Interviewer: The surface this nanobody covers on FliT, a flagellar protein from Piscirickettsiaceae, is mostly helical, with leucines lying among charged and polar side chains.

The target sequence is: MTPAFLNCLHESQLLLDLAQKGDWDAFIERHSAWSHQVDNVIQSSSKDEPEGTSIRQLLNDVDEIRSLIRHRMTELESQVSSGRQQKQAVKQYLK

The starting binder is: QVQLQESGGGLVQPGGSLRLSCAASGTTLSDYPTGWYRQAPGKERELVASISGRGRTLYAESVEGRFTISRDNVKNTLYLQMNSLKPEDTAMYYCRDYYTDSWGQGTQVTVSS

Predicted starting complex, target first:
Amino acid sequence: MTPAFLNCLHESQLLLDLAQKGDWDAFIERHSAWSHQVDNVIQSSSKDEPEGTSIRQLLNDVDEIRSLIRHRMTELESQVSSGRQQKQAVKQYLK
Amino acid sequence: QVQLQESGGGLVQPGGSLRLSCAASGTTLSDYPTGWYRQAPGKERELVASISGRGRTLYAESVEGRFTISRDNVKNTLYLQMNSLKPEDTAMYYCRDYYTDSWGQGTQVTVSS
Repeated sequence: MTPAFLNCLHESQLLLDLAQKGDWDAFIERHSAWSHQVDNVIQSSSKDEPEGTSIRQLLNDVDEIRSLIRHRMTELESQVSSGRQQKQAVKQYLK
Repeated sequence: QVQLQESGGGLVQPGGSLRLSCAASGTTLSDYPTGWYRQAPGKERELVASISGRGRTLYAESVEGRFTISRDNVKNTLYLQMNSLKPEDTAMYYCRDYYTDSWGQGTQVTVSS
């Protein structure tokens, strides 16, 4: 595994651990740097490196991280919607 | 305060083995990725091996199959078992807690006949 891929996968492990611990503030803080690293690694590997285990592992981590973000967004939307529904119910009883 | 203390370095013949230890305080090594880095003279510090909080291990191509990273969660200690050592492995070895971006003082490994 090349140094660039190794560093990228290592950063992916940090994001996955932060999500598992629920530390979403730190996750968001580090996400943009990781995304930049992924873009750089993919650009440099597209023509000169053979497809292999390193690329597959990275793409799997990208997919997992994106899925965790989508799930978290759905959770937050549900919390907001639940609060809004409770406020609407109270308003209906007030004249 | 995070403190990381490496030990276990030394002089060894080619083909020999060493086990490095990194004792940690002020952080829990099982929560986030930690790893071993090395720096040879005139070179940049490079990641050699890492272990995630979930236990996933990663290795640099130059050491895969020869080095094994592990963690003792009870002792809060990170290890690097280095087998089949080569002169090219000569470097100062550092442990790093990636979450806090903390480094140890380093332990010298010298592989020479």

What is our evidence?

Designer: Every structure and outcome here is computed, and none comes from measurement. Residues are numbered sequentially along each chain, without an antibody scheme.

Interviewer: In CDR1, the binder's D31 rests on the target's K21 and forms a salt bridge with it. Does binding get worse or better with D31G?

Designer: Worse, the predictions say. Glycine only grazes the target's D17 and K21, and losing the charge pair is the likely cost.

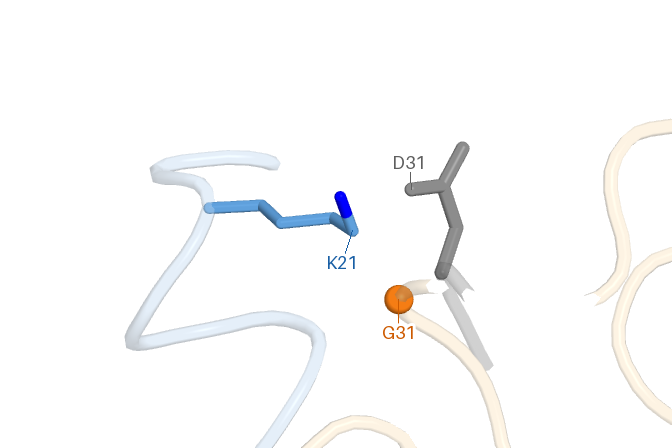
D31G beside the target's K21, with the old side chain gray, the new one orange and target residues blue. Throughout, dashed lines are the polar contacts of just the one model drawn; the text follows the consensus of the predictions, so the two can differ.

Interviewer: The binder's Y32 lies against the target's L14, D17, L18 and K21. Rate Y32I: helps, hurts or neutral?

Designer: Neutral, as modelled. Isoleucine keeps only K21, so the contacts don't explain the tolerance. The starting design remains the running best.

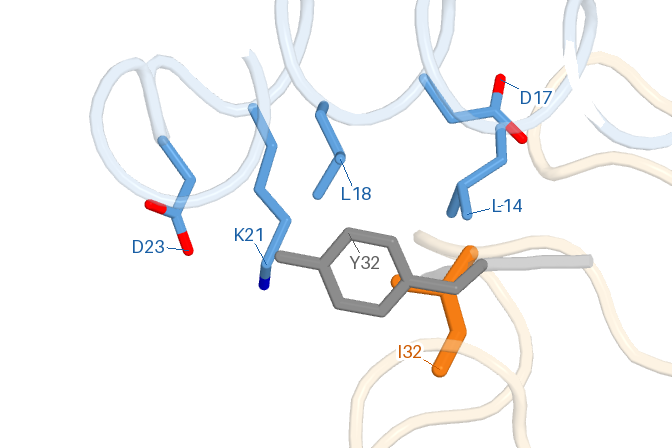
Y32I with the target's L14, D17, L18, K21 and D23.

Interviewer: In CDR2, G53 makes a backbone hydrogen bond to the target's D17. Could G53K give a tighter hold?

Designer: No, a looser hold is predicted. Lysine touches D17 without that bond, and the binder's R54 loses the target's Q20 and E64. A long side chain may disturb this loop.

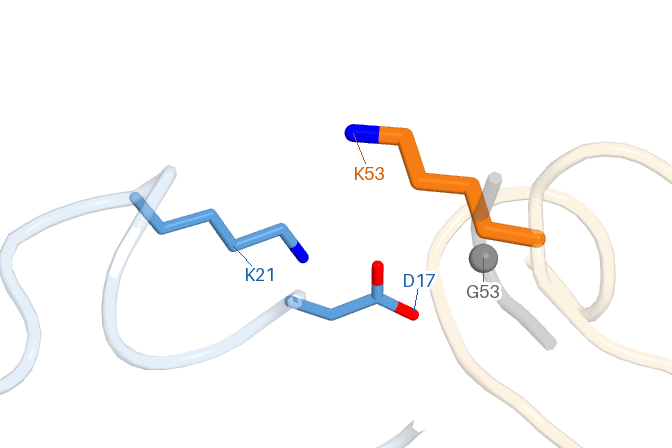
G53K with the target's D17 and K21.

Interviewer: The binder's R54 bonds to D17 through its backbone, touches Q20 and pairs with E64. Y98, in CDR3, touches the target's H10 and L14 and hydrogen-bonds to E11. Would R54H with Y98V make the binder better?

Designer: Probably not; the prediction looks unchanged, so neither is kept. Histidine retains only a hydrogen bond to D17. Valine loses E11, keeps H10 and L14, and adds a backbone bond to the target's R30. The two effects can't be separated.

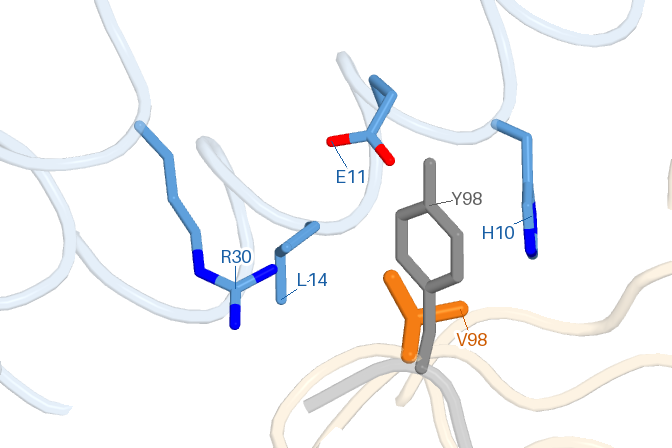
Y98V with the target's H10, E11, L14 and R30.

Interviewer: The binder's P33 sits on the target's Q13, L14 and D17. Its Y99 touches L18 and hydrogen-bonds to D23 and, through the backbone, R30. Would you expect P33I with Y99I to help engagement?

Designer: Yes, it is predicted to help, and this mutant becomes the running best. I33 adds packing on H10 and a backbone bond to D17, while I99 merely brushes L18 and R30. That points toward position 33, though this pair alone can't assign credit.

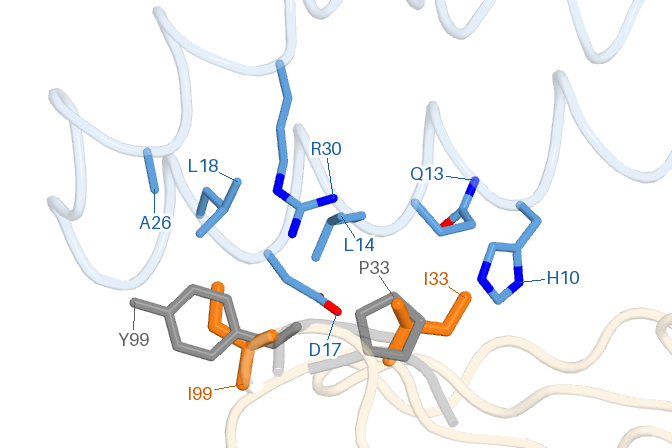
P33I and Y99I with the target's H10, Q13, L14, D17, L18, A26 and R30.

Interviewer: The binder's Y32 now contacts D17, L18 and K21 and hydrogen-bonds to D23. Is binding worse or better with Y32V?

Designer: Far worse, most likely, and no reliable bound arrangement emerges. Isoleucine was tolerated earlier, so perhaps valine is too short, or the ring matters more now that Y99 is gone.

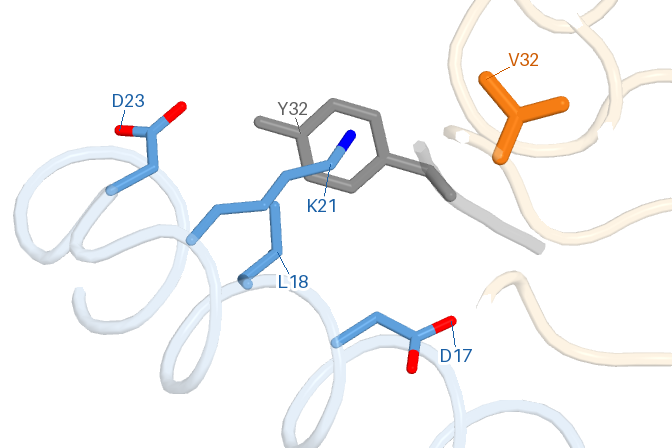
Y32V with the target's D17, L18, K21 and D23.

Interviewer: The binder's I33 touches H10, Q13 and L14 and bonds to D17, while its S50 hydrogen-bonds to H10. How do you rate I33V with S50T?

Designer: It hurts badly in the predictions. Valine keeps the D17 bond but no longer reaches H10, and threonine bonds to Q13 instead. Both let go of H10, so either could be responsible.

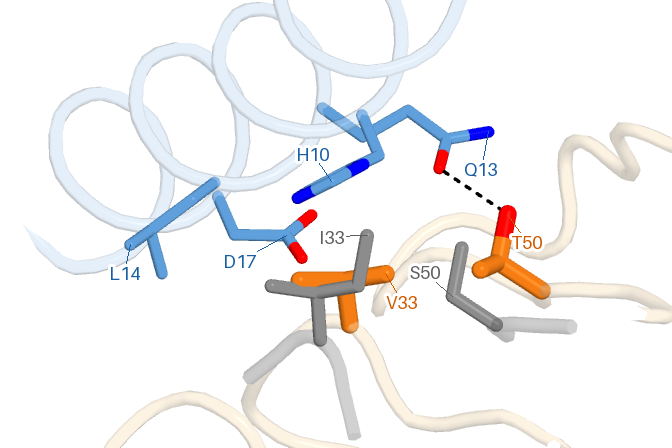
I33V and S50T with the target's H10, Q13, L14 and D17.

Interviewer: The binder's I99 makes only glancing contact with L18 and R30. Could I99F tighten the hold?

Designer: Yes, a tighter hold is expected, and F99 joins I33 in the running best. The ring settles on the target's L14, L18 and A26, probably covering a nonpolar patch that isoleucine hardly reached.

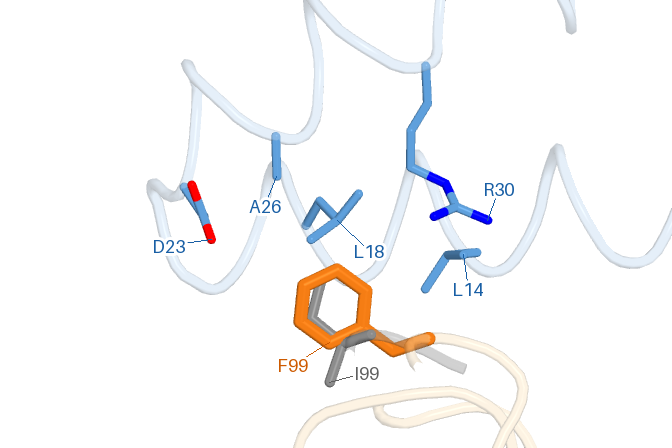
I99F with the target's L14, L18, D23, A26 and R30.

Interviewer: I33 still contacts H10, Q13 and L14, with its backbone bond to D17. Would the reversion I33P improve the binder?

Designer: Probably not; it looks far worse in the model. Proline touches Q13, L14 and D17 but misses H10, and it has no backbone NH to donate. This isolates position 33 and suggests that isoleucine's reach and hydrogen bond matter.

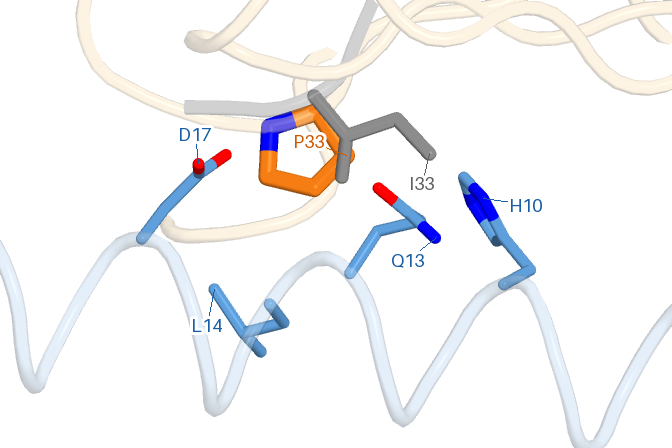
I33P with the target's H10, Q13, L14 and D17.

Interviewer: G53 still bonds to D17 through its backbone. Would you expect G53K to help in this newer background?

Designer: No, it is predicted to hinder engagement severely. Lysine keeps the bond this time and touches D17 and Q20, but the binder's R54 loses L16 and its own D17 bond. In both backgrounds, lysine seems to unsettle its neighbor.

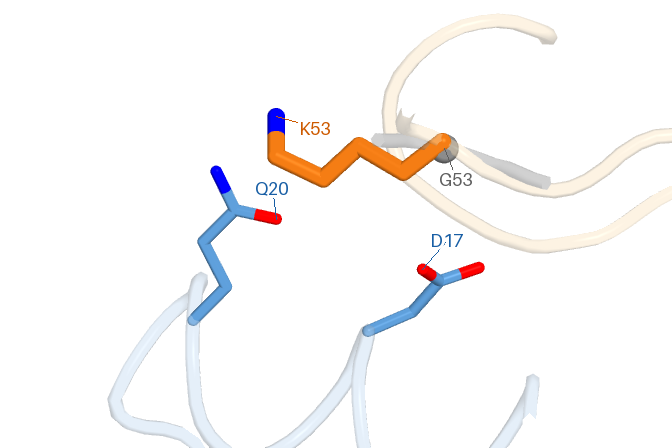
G53K with the target's D17 and Q20.

Interviewer: The binder's Y98 now leans on H10 and hydrogen-bonds to it. Does Y98M make binding worse or better?

Designer: Worse, by the calculations. Methionine contacts H10 and L14 without the bond, and the binder's F99 slips off L14 and A26. The binder's Y37 gains a bond to H10, but apparently doesn't make up for those losses.

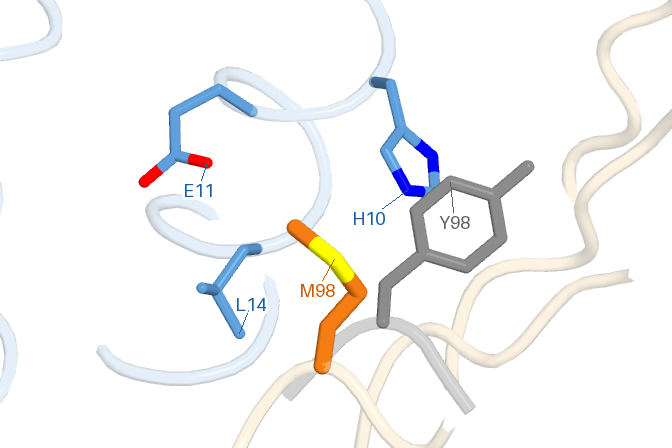
Y98M with the target's H10, E11 and L14.

Interviewer: S50 hydrogen-bonds to H10. Rate S50T on its own.

Designer: It hurts a great deal, as computed. Threonine touches H10 but no longer bonds to it. The extra methyl probably misaligns the hydroxyl, which could also account for the earlier result with I33V.

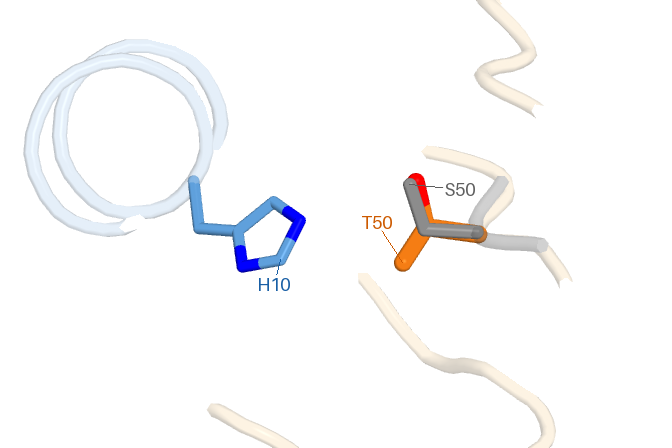
S50T with the target's H10.

Interviewer: Back to Y98, with its packing and hydrogen bond on H10. Could Y98T give a tighter hold?

Designer: Yes, the predicted hold is tighter, and T98 enters the running best. Threonine keeps the H10 bond with much less bulk, which may let the binder seat better. Its L58 regains H10, and its E61 bonds to the backbone of the target's M1.

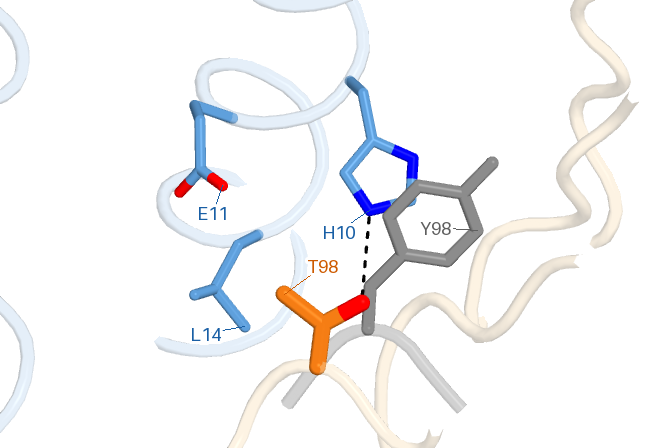
Y98T with the target's H10, E11 and L14.

Interviewer: The binder's R56 rests on Q13 and forms a salt bridge with the target's D61. Would R56G be an improvement?

Designer: Probably not; the prediction is far worse, with no dependable placement on the target. Glycine can supply neither the charge nor the packing, and may also loosen the loop.

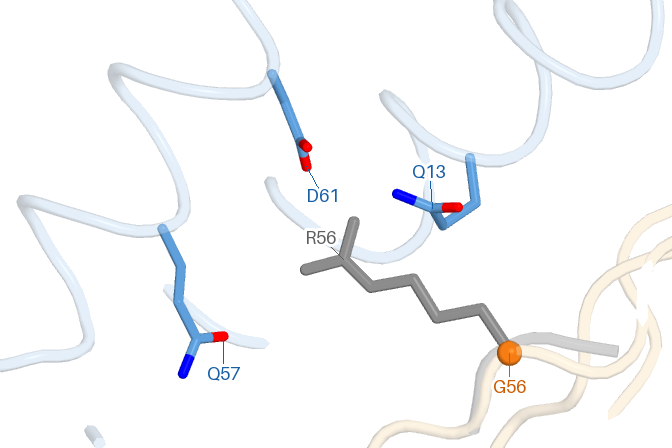
R56G laid onto the earlier design's pose, with the target's Q13, Q57 and D61.

Interviewer: S50 both touches and hydrogen-bonds to H10 here. Would you expect S50R to help engagement?

Designer: No, it should hinder it greatly, and the modelled complex is too uncertain to read contacts from. If even threonine fits poorly here, arginine probably has no room.

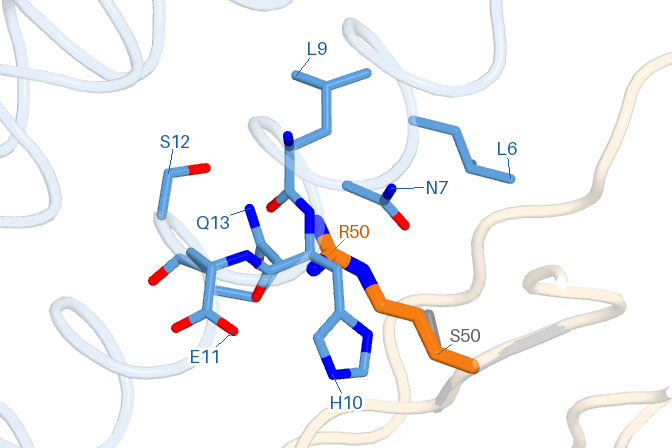
S50R laid onto the earlier design's pose, with the target's L6, N7, L9, H10, E11, S12 and Q13.

Interviewer: The binder's Y59 just grazes the target's L6. Is binding worse or better with Y59W?

Designer: Most likely neither, so tyrosine stays. Tryptophan only skims M1 and L6, suggesting that this position lies at the rim.

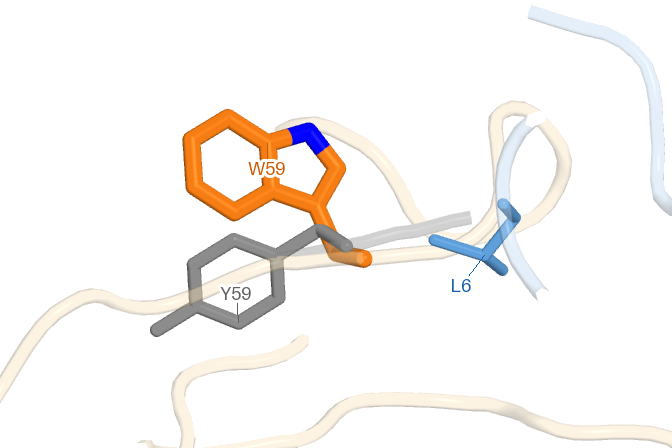
Y59W with the target's L6.

Interviewer: Which design comes out best overall?

Designer: The one carrying P33I, Y98T and Y99F. It is predicted to be far better than the start, with a confidently modelled interface.

Its sequence is: QVQLQESGGGLVQPGGSLRLSCAASGTTLSDYITGWYRQAPGKERELVASISGRGRTLYAESVEGRFTISRDNVKNTLYLQMNSLKPEDTAMYYCRDTFTDSWGQGTQVTVSS

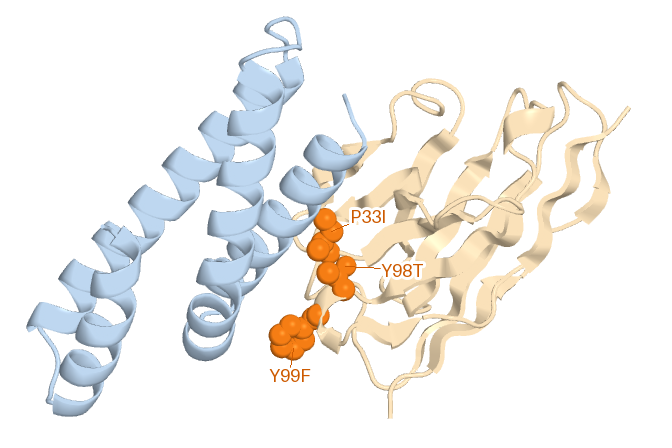
The whole final complex, with the target pale blue, the binder pale orange and the side chains that differ from the start as orange spheres.

Interviewer: So what does this target want from a binder?

Designer: The predictions favor small hydroxyl side chains around the target's H10: serine at binder position 50 and threonine at 98. They favor isoleucine at 33, spanning H10, Q13 and L14 while its backbone bonds to D17, and phenylalanine at 99 over L18 and A26. Around that core, they support keeping the binder's D31 opposite K21, R56 opposite D61, and glycine at 53. Tyrosine is the safer choice at 32, while 59 looks permissive.

They argue against threonine or arginine at 50, lysine at 53, proline at 33, valine at 32, methionine at 98, and trading the salt bridges at 31 or 56 for glycine.